The target is a cupin domain-containing protein from Actinotalea sp.

Target sequence: MRAFTIPSSPDQDSDSSGVTLDLLPGAMGASNVNVTHIAAGGTLGTHAPHHRQVFAVVSGRGRIQLVGGESYEIEAGMLVLWEAGEVHQTWATTEMTVVVMENLGVLDFAGRFPEIDLGATVGVADG

Starting binder sequence: SRRALRRLRADLRRFLESAKRRPGATHDELAAEVAAVLERHPVAAELLEEFRRAAENPPEKTPKMVKILVEALIIMVDAAIEQ

Here is the predicted structure of the unmutated complex.
């Protein structure tokens, strides 16, 4: 499991005004995409993705946890990348909307998605 | 090797079929059997460590949770075979 910041920028099209784009990774190959709405206090029960999965938080806040691992806070502007077979659960703290993309091919981050060191966010001392 | 991974996959699949025929088996009994399967396969050394951590502190200690963990192991083995 890895987490990234979703880049957000104004639309560069000269014919657009008042538009901001939140980017998802480029995908080559077949993909299944959905929008998932989770009520406050709701959960996506423990499961494993069958394919590499982008889990992009559009609005709200919640928590994720790998079975046997740590839990982490997630919020709008964050993207979680699940590898195939990673058994996990997600909880919504507030109402949360996510875009889920399962990809059978290649994901391209093009160096535009800053990676979040989830271990570092808890103030872990190295020394 | 792919051949070693295919043998592991076959044993994990056989475990799942066997578990379906034993509705009275407990989480701990099934988890111990999965660990025994993984121990027989040197290629599964890292998977065994991950499985033990997951099985020690699952969201719930049920036979269903062990099945989910084994299905995830098969998914990971399938991905490694396709490399």
């Amino acid at each position: 499991m890895r987490a990234f910041t979703i880049p957000s920028s104004p639309d560069q099209d000269s014919d657009s005004s008042g538009v901001t784009l939140d980017l998802l990774p480029g995908a080559m190959g077949a993909s299944n995409v959905n929008v998932t709405h989770i009520a406050a206090g709701g959960t996506l029960g423990t499961h494993a993705p069958h394919h590499r999965q982008v889990f992009a938080v559009v609005s709200g806040r919640g928590r994720i946890q790998l079975v046997g691992g740590e839990s982490y806070e997630i919020e709008a502007g964050m993207l979680v990348l699940w590898e195939a077979g990673e058994v996990h659960q997600t909880w919504a703290t507030t109402e949360m909307t996510v875009v889920v993309m399962e990809n059978l091919g290649v994901l391209d981050f093009a160096g535009r998605f800053p990676e979040i060191d989830l271990g570092a966010t808890v103030g872990v001392a190295d020394g | 090797s792919r051949r070693a991974l295919r043998r592991l996959r076959a044993d994990l699949r056989r475990f799942l079929e066997s578990a379906k025929r034993r509705p009275g088996a407990t989480h701990d009994e099934l988890a111990a059997e999965v660990a025994a399967v993984l121990e027989r396969h040197p290629v599964a050394a890292e998977l065994l460590e991950e499985f033990r951590r997951a099985a020690e502190n699952p969201p719930e200690k049920t036979p269903k949770m062990v099945k989910i963990l084994v299905e995830a192991l098969i998914i990971m083995v399938d991905a490694a075979i396709e490399q």

All structures and binding outcomes here are computer predictions, not measurements.

## Trial 1: A72G

With A72G, in the binder's fourth helix, computed binding goes up sharply. The alanine rests against target G85, whereas the glycine only grazes A48, G85 and V87. Removing a methyl group may let the helix settle closer to these target loops. This variant becomes the incumbent.

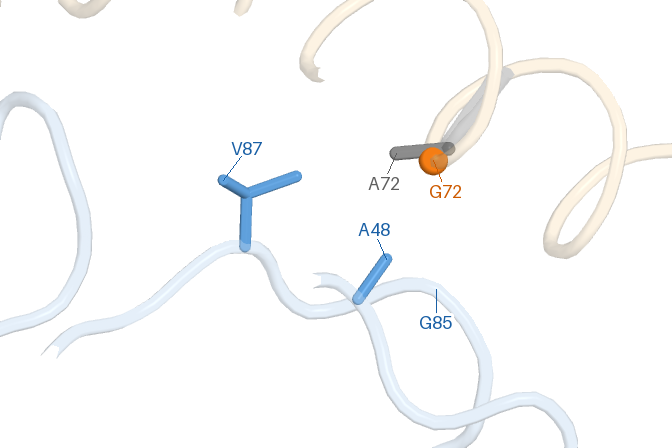
A72G beside target A48, G85 and V87, with the old side chain gray, the new one orange and target residues blue. Only one of the repeated predictions is pictured each time, with dashes for its possible hydrogen bonds; the description keeps to bonds found in a majority of the models.

## Trial 2: M65Y+I68H

M65Y+I68H, both in helix 4, scores far below the incumbent. M65 normally meets target T46 and I68 meets target V87, but the variant has no reliable placement. Polar aromatic rings may fit poorly where aliphatic chains sat, though either substitution could be responsible.

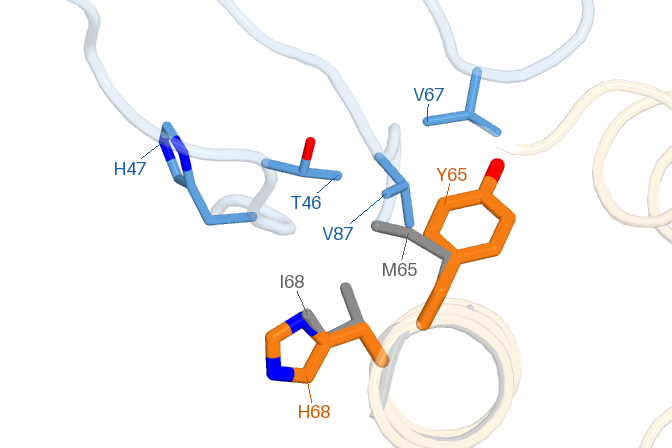
M65Y+I68H overlaid on the incumbent's pose, with target T46, H47, V67 and V87.

## Trial 3: I68V

I68V is predicted to be harmful. Valine keeps the contact with target V87 and also touches T46, so the contacts alone do not explain the drop. Being a carbon smaller, it may fill the space less well.

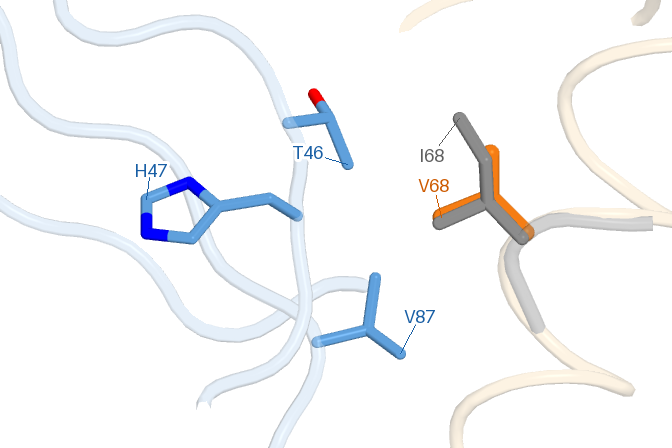
I68V with target T46, H47 and V87.

## Trial 4: I68S

Computed binding goes down steeply with I68S. The hydrophobic contact between isoleucine and target V87 gives way to an uncertain pose. A small hydroxyl-bearing side chain is probably a poor partner for valine's methyl groups.

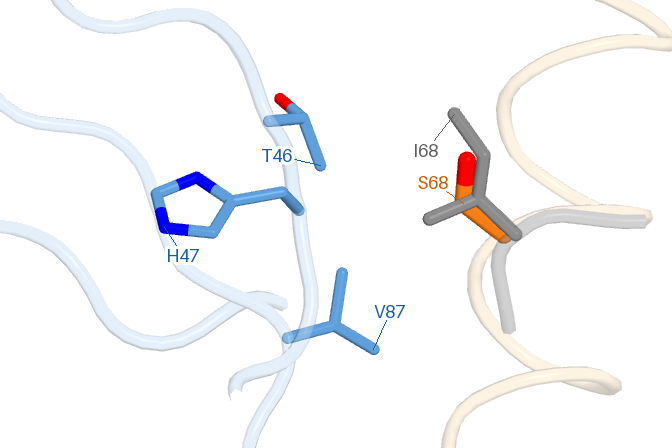
I68S with target T46, H47 and V87.

## Trial 5: A35V+P59F

A35V+P59F scores above the incumbent. Binder position 35, in helix 2, makes no persistent target contact with either side chain. In the binder loop before helix 4, P59 touches only target V67, while F59 spreads across T46, Q65, L66, V67, Q89 and W91. Binder N57 also gains a backbone-to-backbone hydrogen bond with target G68, and binder M65 reaches V67.

The broad aromatic contact is the likelier source of the gain, although the substitutions are not tested separately. Both are carried forward in the new incumbent.

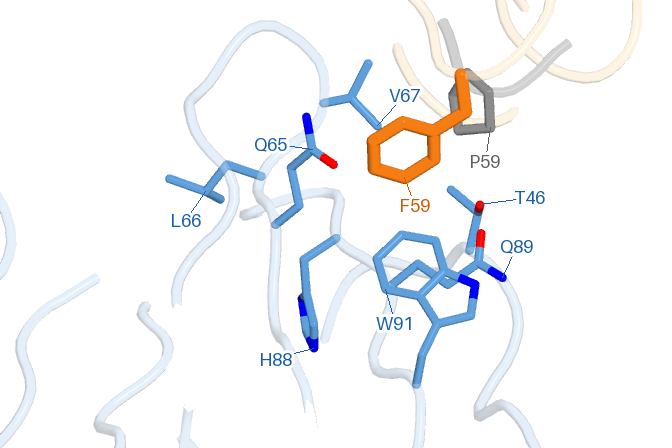
P59F among target T46, Q65, L66, V67, H88, Q89 and W91.

## Trial 6: G72I+I75M

G72I+I75M, in helix 4, is predicted to be very harmful. In the incumbent, G72 skims target A48, G85 and V87, and I75 lies against H50, A84 and G85. The variant cannot be placed with confidence. Crowding at 72 would fit the earlier preference for glycine over alanine, but the methionine may contribute too.

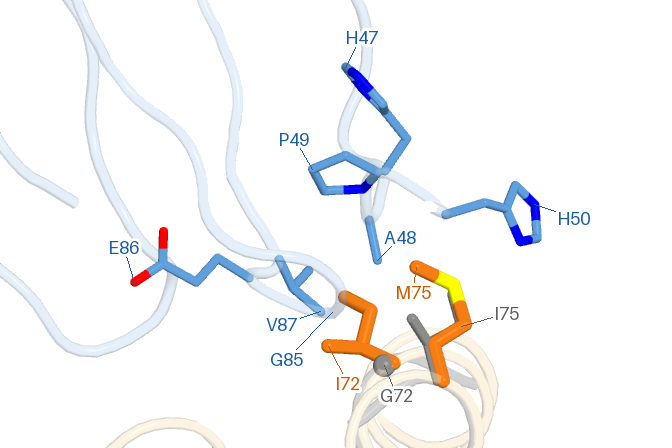
G72I+I75M overlaid on the incumbent's pose, near target A48, H50, G85 and V87.

## Trial 7: I75K

I75K falls far below the incumbent. Isoleucine's contacts with target H50, A84 and G85 are replaced by no dependable binding mode. Lysine probably covers this patch poorly, and its charge would be costly to bury.

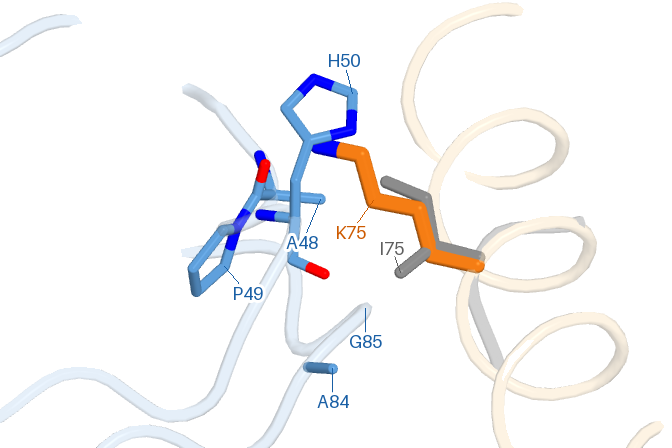
I75K overlaid on the incumbent's pose, near target H50, A84 and G85.

## Trial 8: F59I+M65F

With F59I+M65F, computed binding goes down a long way. I59 retains target V67, Q89 and W91 but lets go of T46, Q65 and L66, and binder N57 loses its hydrogen bond to target G68. F65 meets the same target residues as methionine, T46 and V67. The smaller footprint points toward position 59, without clearing the change at 65.

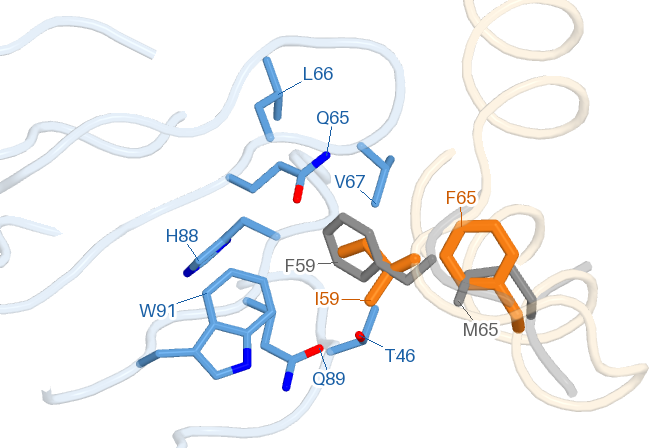
F59I+M65F with target T46, Q65, L66, V67, Q89 and W91.

## Trial 9: I68V

I68V, now in the background containing V35 and F59, is predicted to be strongly harmful. Both isoleucine and valine touch target V87, so any difference presumably lies in how snugly they fit. The larger interface around binder F59 does not make up for the missing carbon.

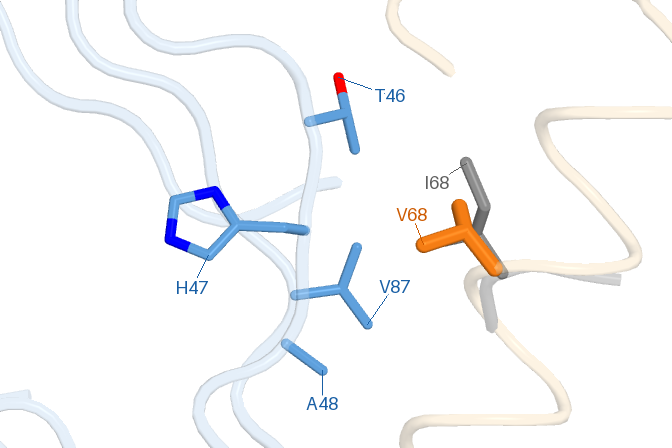
I68V with target T46, H47, A48 and V87.

## Trial 10: L69S

L69S, in helix 4, scores well below the incumbent. Leucine bridges target V67 and V87, and with serine the pose becomes uncertain. A short polar side chain probably cannot span these hydrophobic neighbors.

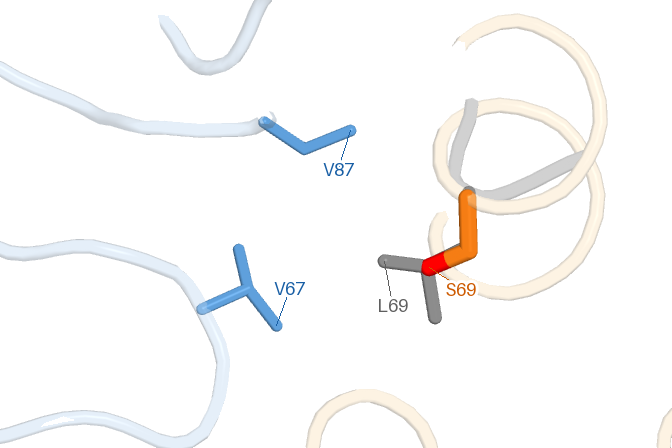
L69S overlaid on the incumbent's pose, with target V67 and V87.

## Trial 11: I68L+L69W

Computed binding goes down heavily for I68L+L69W. The original residues both contact target V87, with L69 also reaching V67, but the variant finds no convincing placement. Both replacements are hydrophobic, which suggests that shape matters as well. The effect of moving the branch at 68 cannot be separated from that of adding bulk at 69.

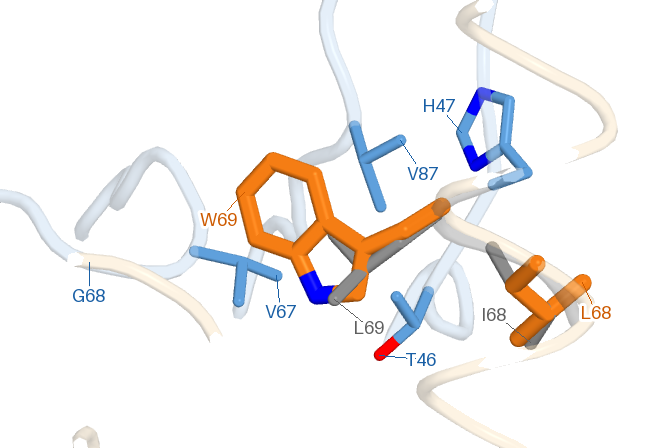
I68L+L69W overlaid on the incumbent's pose, near target T46, V67 and V87.

## Trial 12: F59W+I75M

F59W+I75M scores far below the incumbent. Tryptophan keeps phenylalanine's target partners, adds H88, and hydrogen-bonds to T46 and Q89. M75 keeps target H50 and G85 while trading A84 for A48. Binder R53 now touches target G68, but the backbone hydrogen bond from binder N57 to G68 disappears.

Extra contacts therefore need not improve the prediction. The larger ring may displace the binder loop, or methionine may fit less well at 75; this pair cannot tell us which.

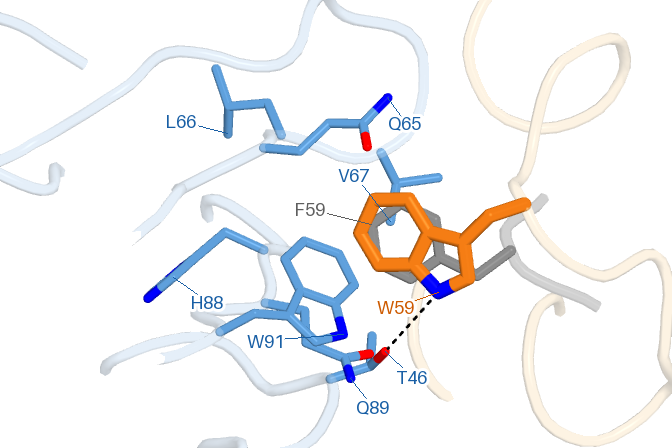
F59W among target T46, Q65, L66, V67, H88, Q89 and W91.

## Trial 13: L69I

L69I is predicted to be harmful. Isoleucine holds on to target V67 but no longer reaches V87. Nearby, binder M65 loses target V67 and binder F59 picks up target H88. Branching closer to the backbone seems to spoil the bridge that leucine makes, even at the same side-chain size.

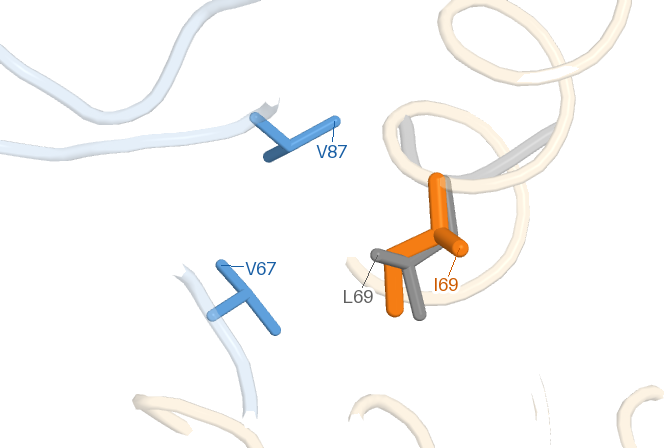
L69I with target V67 and V87.

## Trial 14: I75V

With I75V, computed binding goes down markedly. Isoleucine reaches target H50, A84 and G85, whereas the valine variant has no trustworthy pose. Taken with the lysine result, this suggests that the patch needs both nonpolar character and sufficient reach.

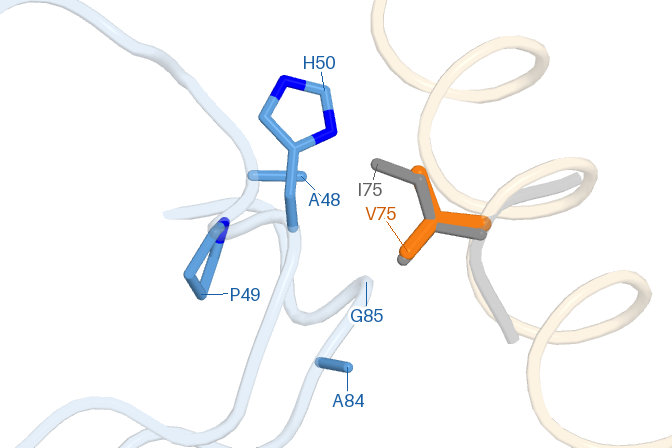
I75V near target A48, P49, H50, A84 and G85.

## Trial 15: I68A

I68A lands far below the incumbent. With only a methyl group in place of the isoleucine that meets target V87, the binder is not reliably positioned. Alanine adds no polar group, so lost volume is a plausible cause, consistent with valine and serine here.

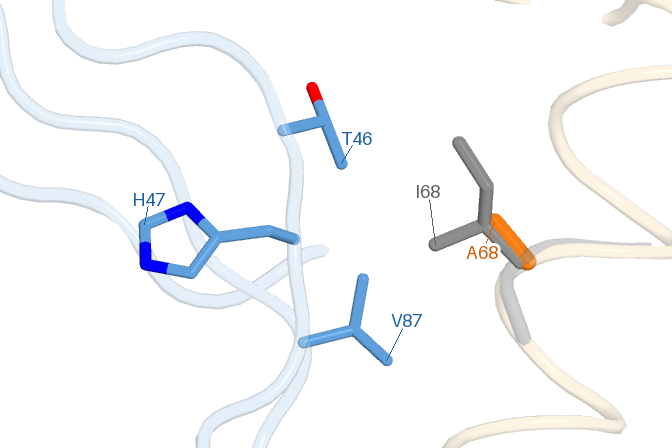
I68A overlaid on the incumbent's pose, with target T46, H47 and V87.

## Trial 16: A54D

A54D, in helix 3, is predicted to be very harmful. Alanine sits against target V67, and with aspartate no clear pose emerges. A larger, charged group probably cannot be accommodated against that hydrophobic side chain.

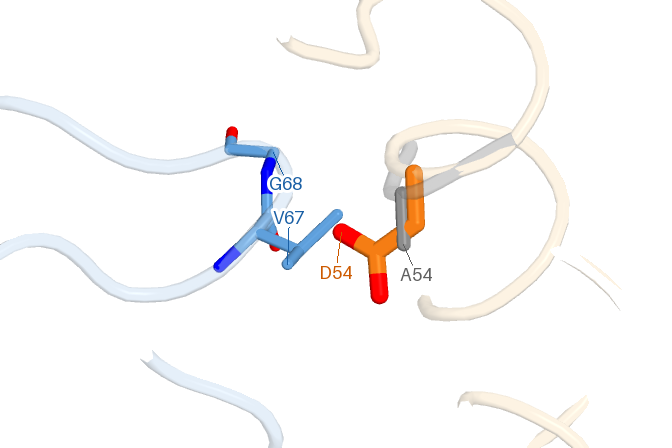
A54D overlaid on the incumbent's pose, with target V67 and G68.

## Trial 17: M76E

Computed binding goes down sharply with M76E, in helix 4. Methionine lies along target G85 and E86, while the glutamate variant's placement is uncertain. Repulsion from E86 is a reasonable inference, as is the loss of nonpolar cover over the target loop.

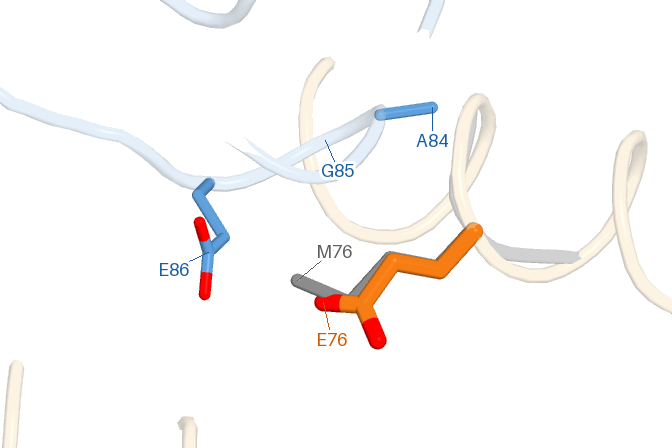
M76E overlaid on the incumbent's pose, with target A84, G85 and E86.

## Trial 18: F59V

F59V scores much below the incumbent. Phenylalanine's broad contact, including target Q65, L66 and W91, shrinks to a light brush with V67 and Q89. This single substitution shows that the prediction depends on position 59, probably because valine is too small to cover the surface.

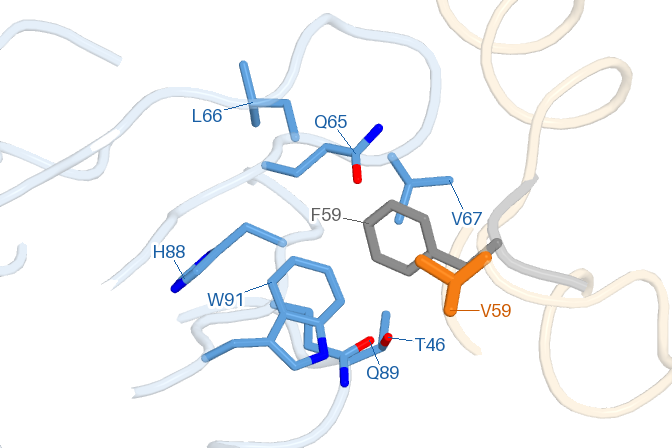
F59V among target T46, Q65, L66, V67, H88, Q89 and W91.

## Trial 19: E50I

E50I, in helix 3, is predicted to be helpful. Neither side chain makes a lasting contact with the target, so the contacts do not explain the gain. An indirect effect on the binder's fold or charge is possible. The substitution is kept.

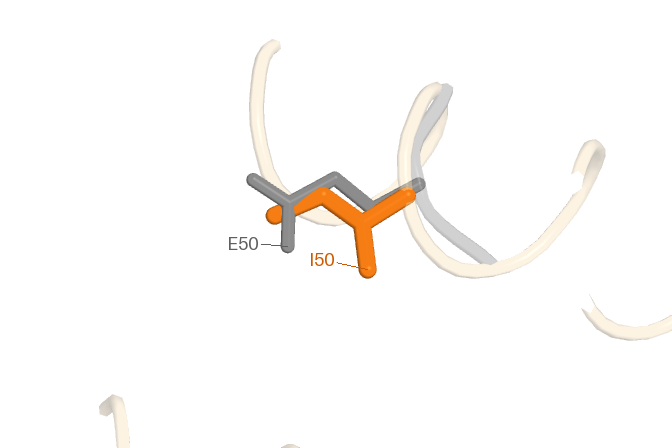
E50I, with no target residue close enough to be drawn.

## What the target wants

The best design carries A35V+E50I+P59F+A72G. It scores far above the starting binder, and its modelled interface is confident.

Final sequence: SRRALRRLRADLRRFLESAKRRPGATHDELAAEVVAVLERHPVAAELLEIFRRAAENPFEKTPKMVKILVEGLIIMVDAAIEQ

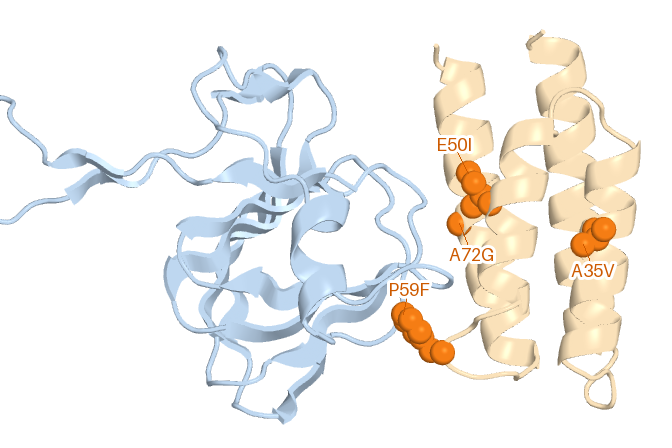
The final complex, with the target pale blue, the binder pale orange and side chains that differ from the start as orange spheres.

The predictions favor a closely fitted, largely nonpolar interface. In the binder loop, they favor phenylalanine at 59, covering target T46, V67 and the strand residues Q65, L66, Q89 and W91. Beside it, binder N57 makes a backbone hydrogen bond to target G68, and the small A54 rests on target V67.

Along helix 4, they favor isoleucine at 68 against target V87 and T46, leucine at 69 bridging V67 and V87, and isoleucine at 75 against H50, A84 and G85. Glycine is preferred at 72, apparently to leave room for the target loops. Methionine serves at 76, beside target G85 and E86, and at 65, beside T46 and V67, although 65 is only changed in pairs. V35 and I50 lie away from the interface, and only I50 is shown to help the prediction on its own.

The predictions argue against the charged replacements tried at binder positions 54, 75 and 76, serine at 68 or 69, and smaller side chains at 59, 68 or 75. Added bulk at 59, 65, 69 or 72 also fares badly, though only paired substitutions test it. Even conservative swaps such as I68V and L69I lower computed binding, so shape appears to matter alongside hydrophobicity.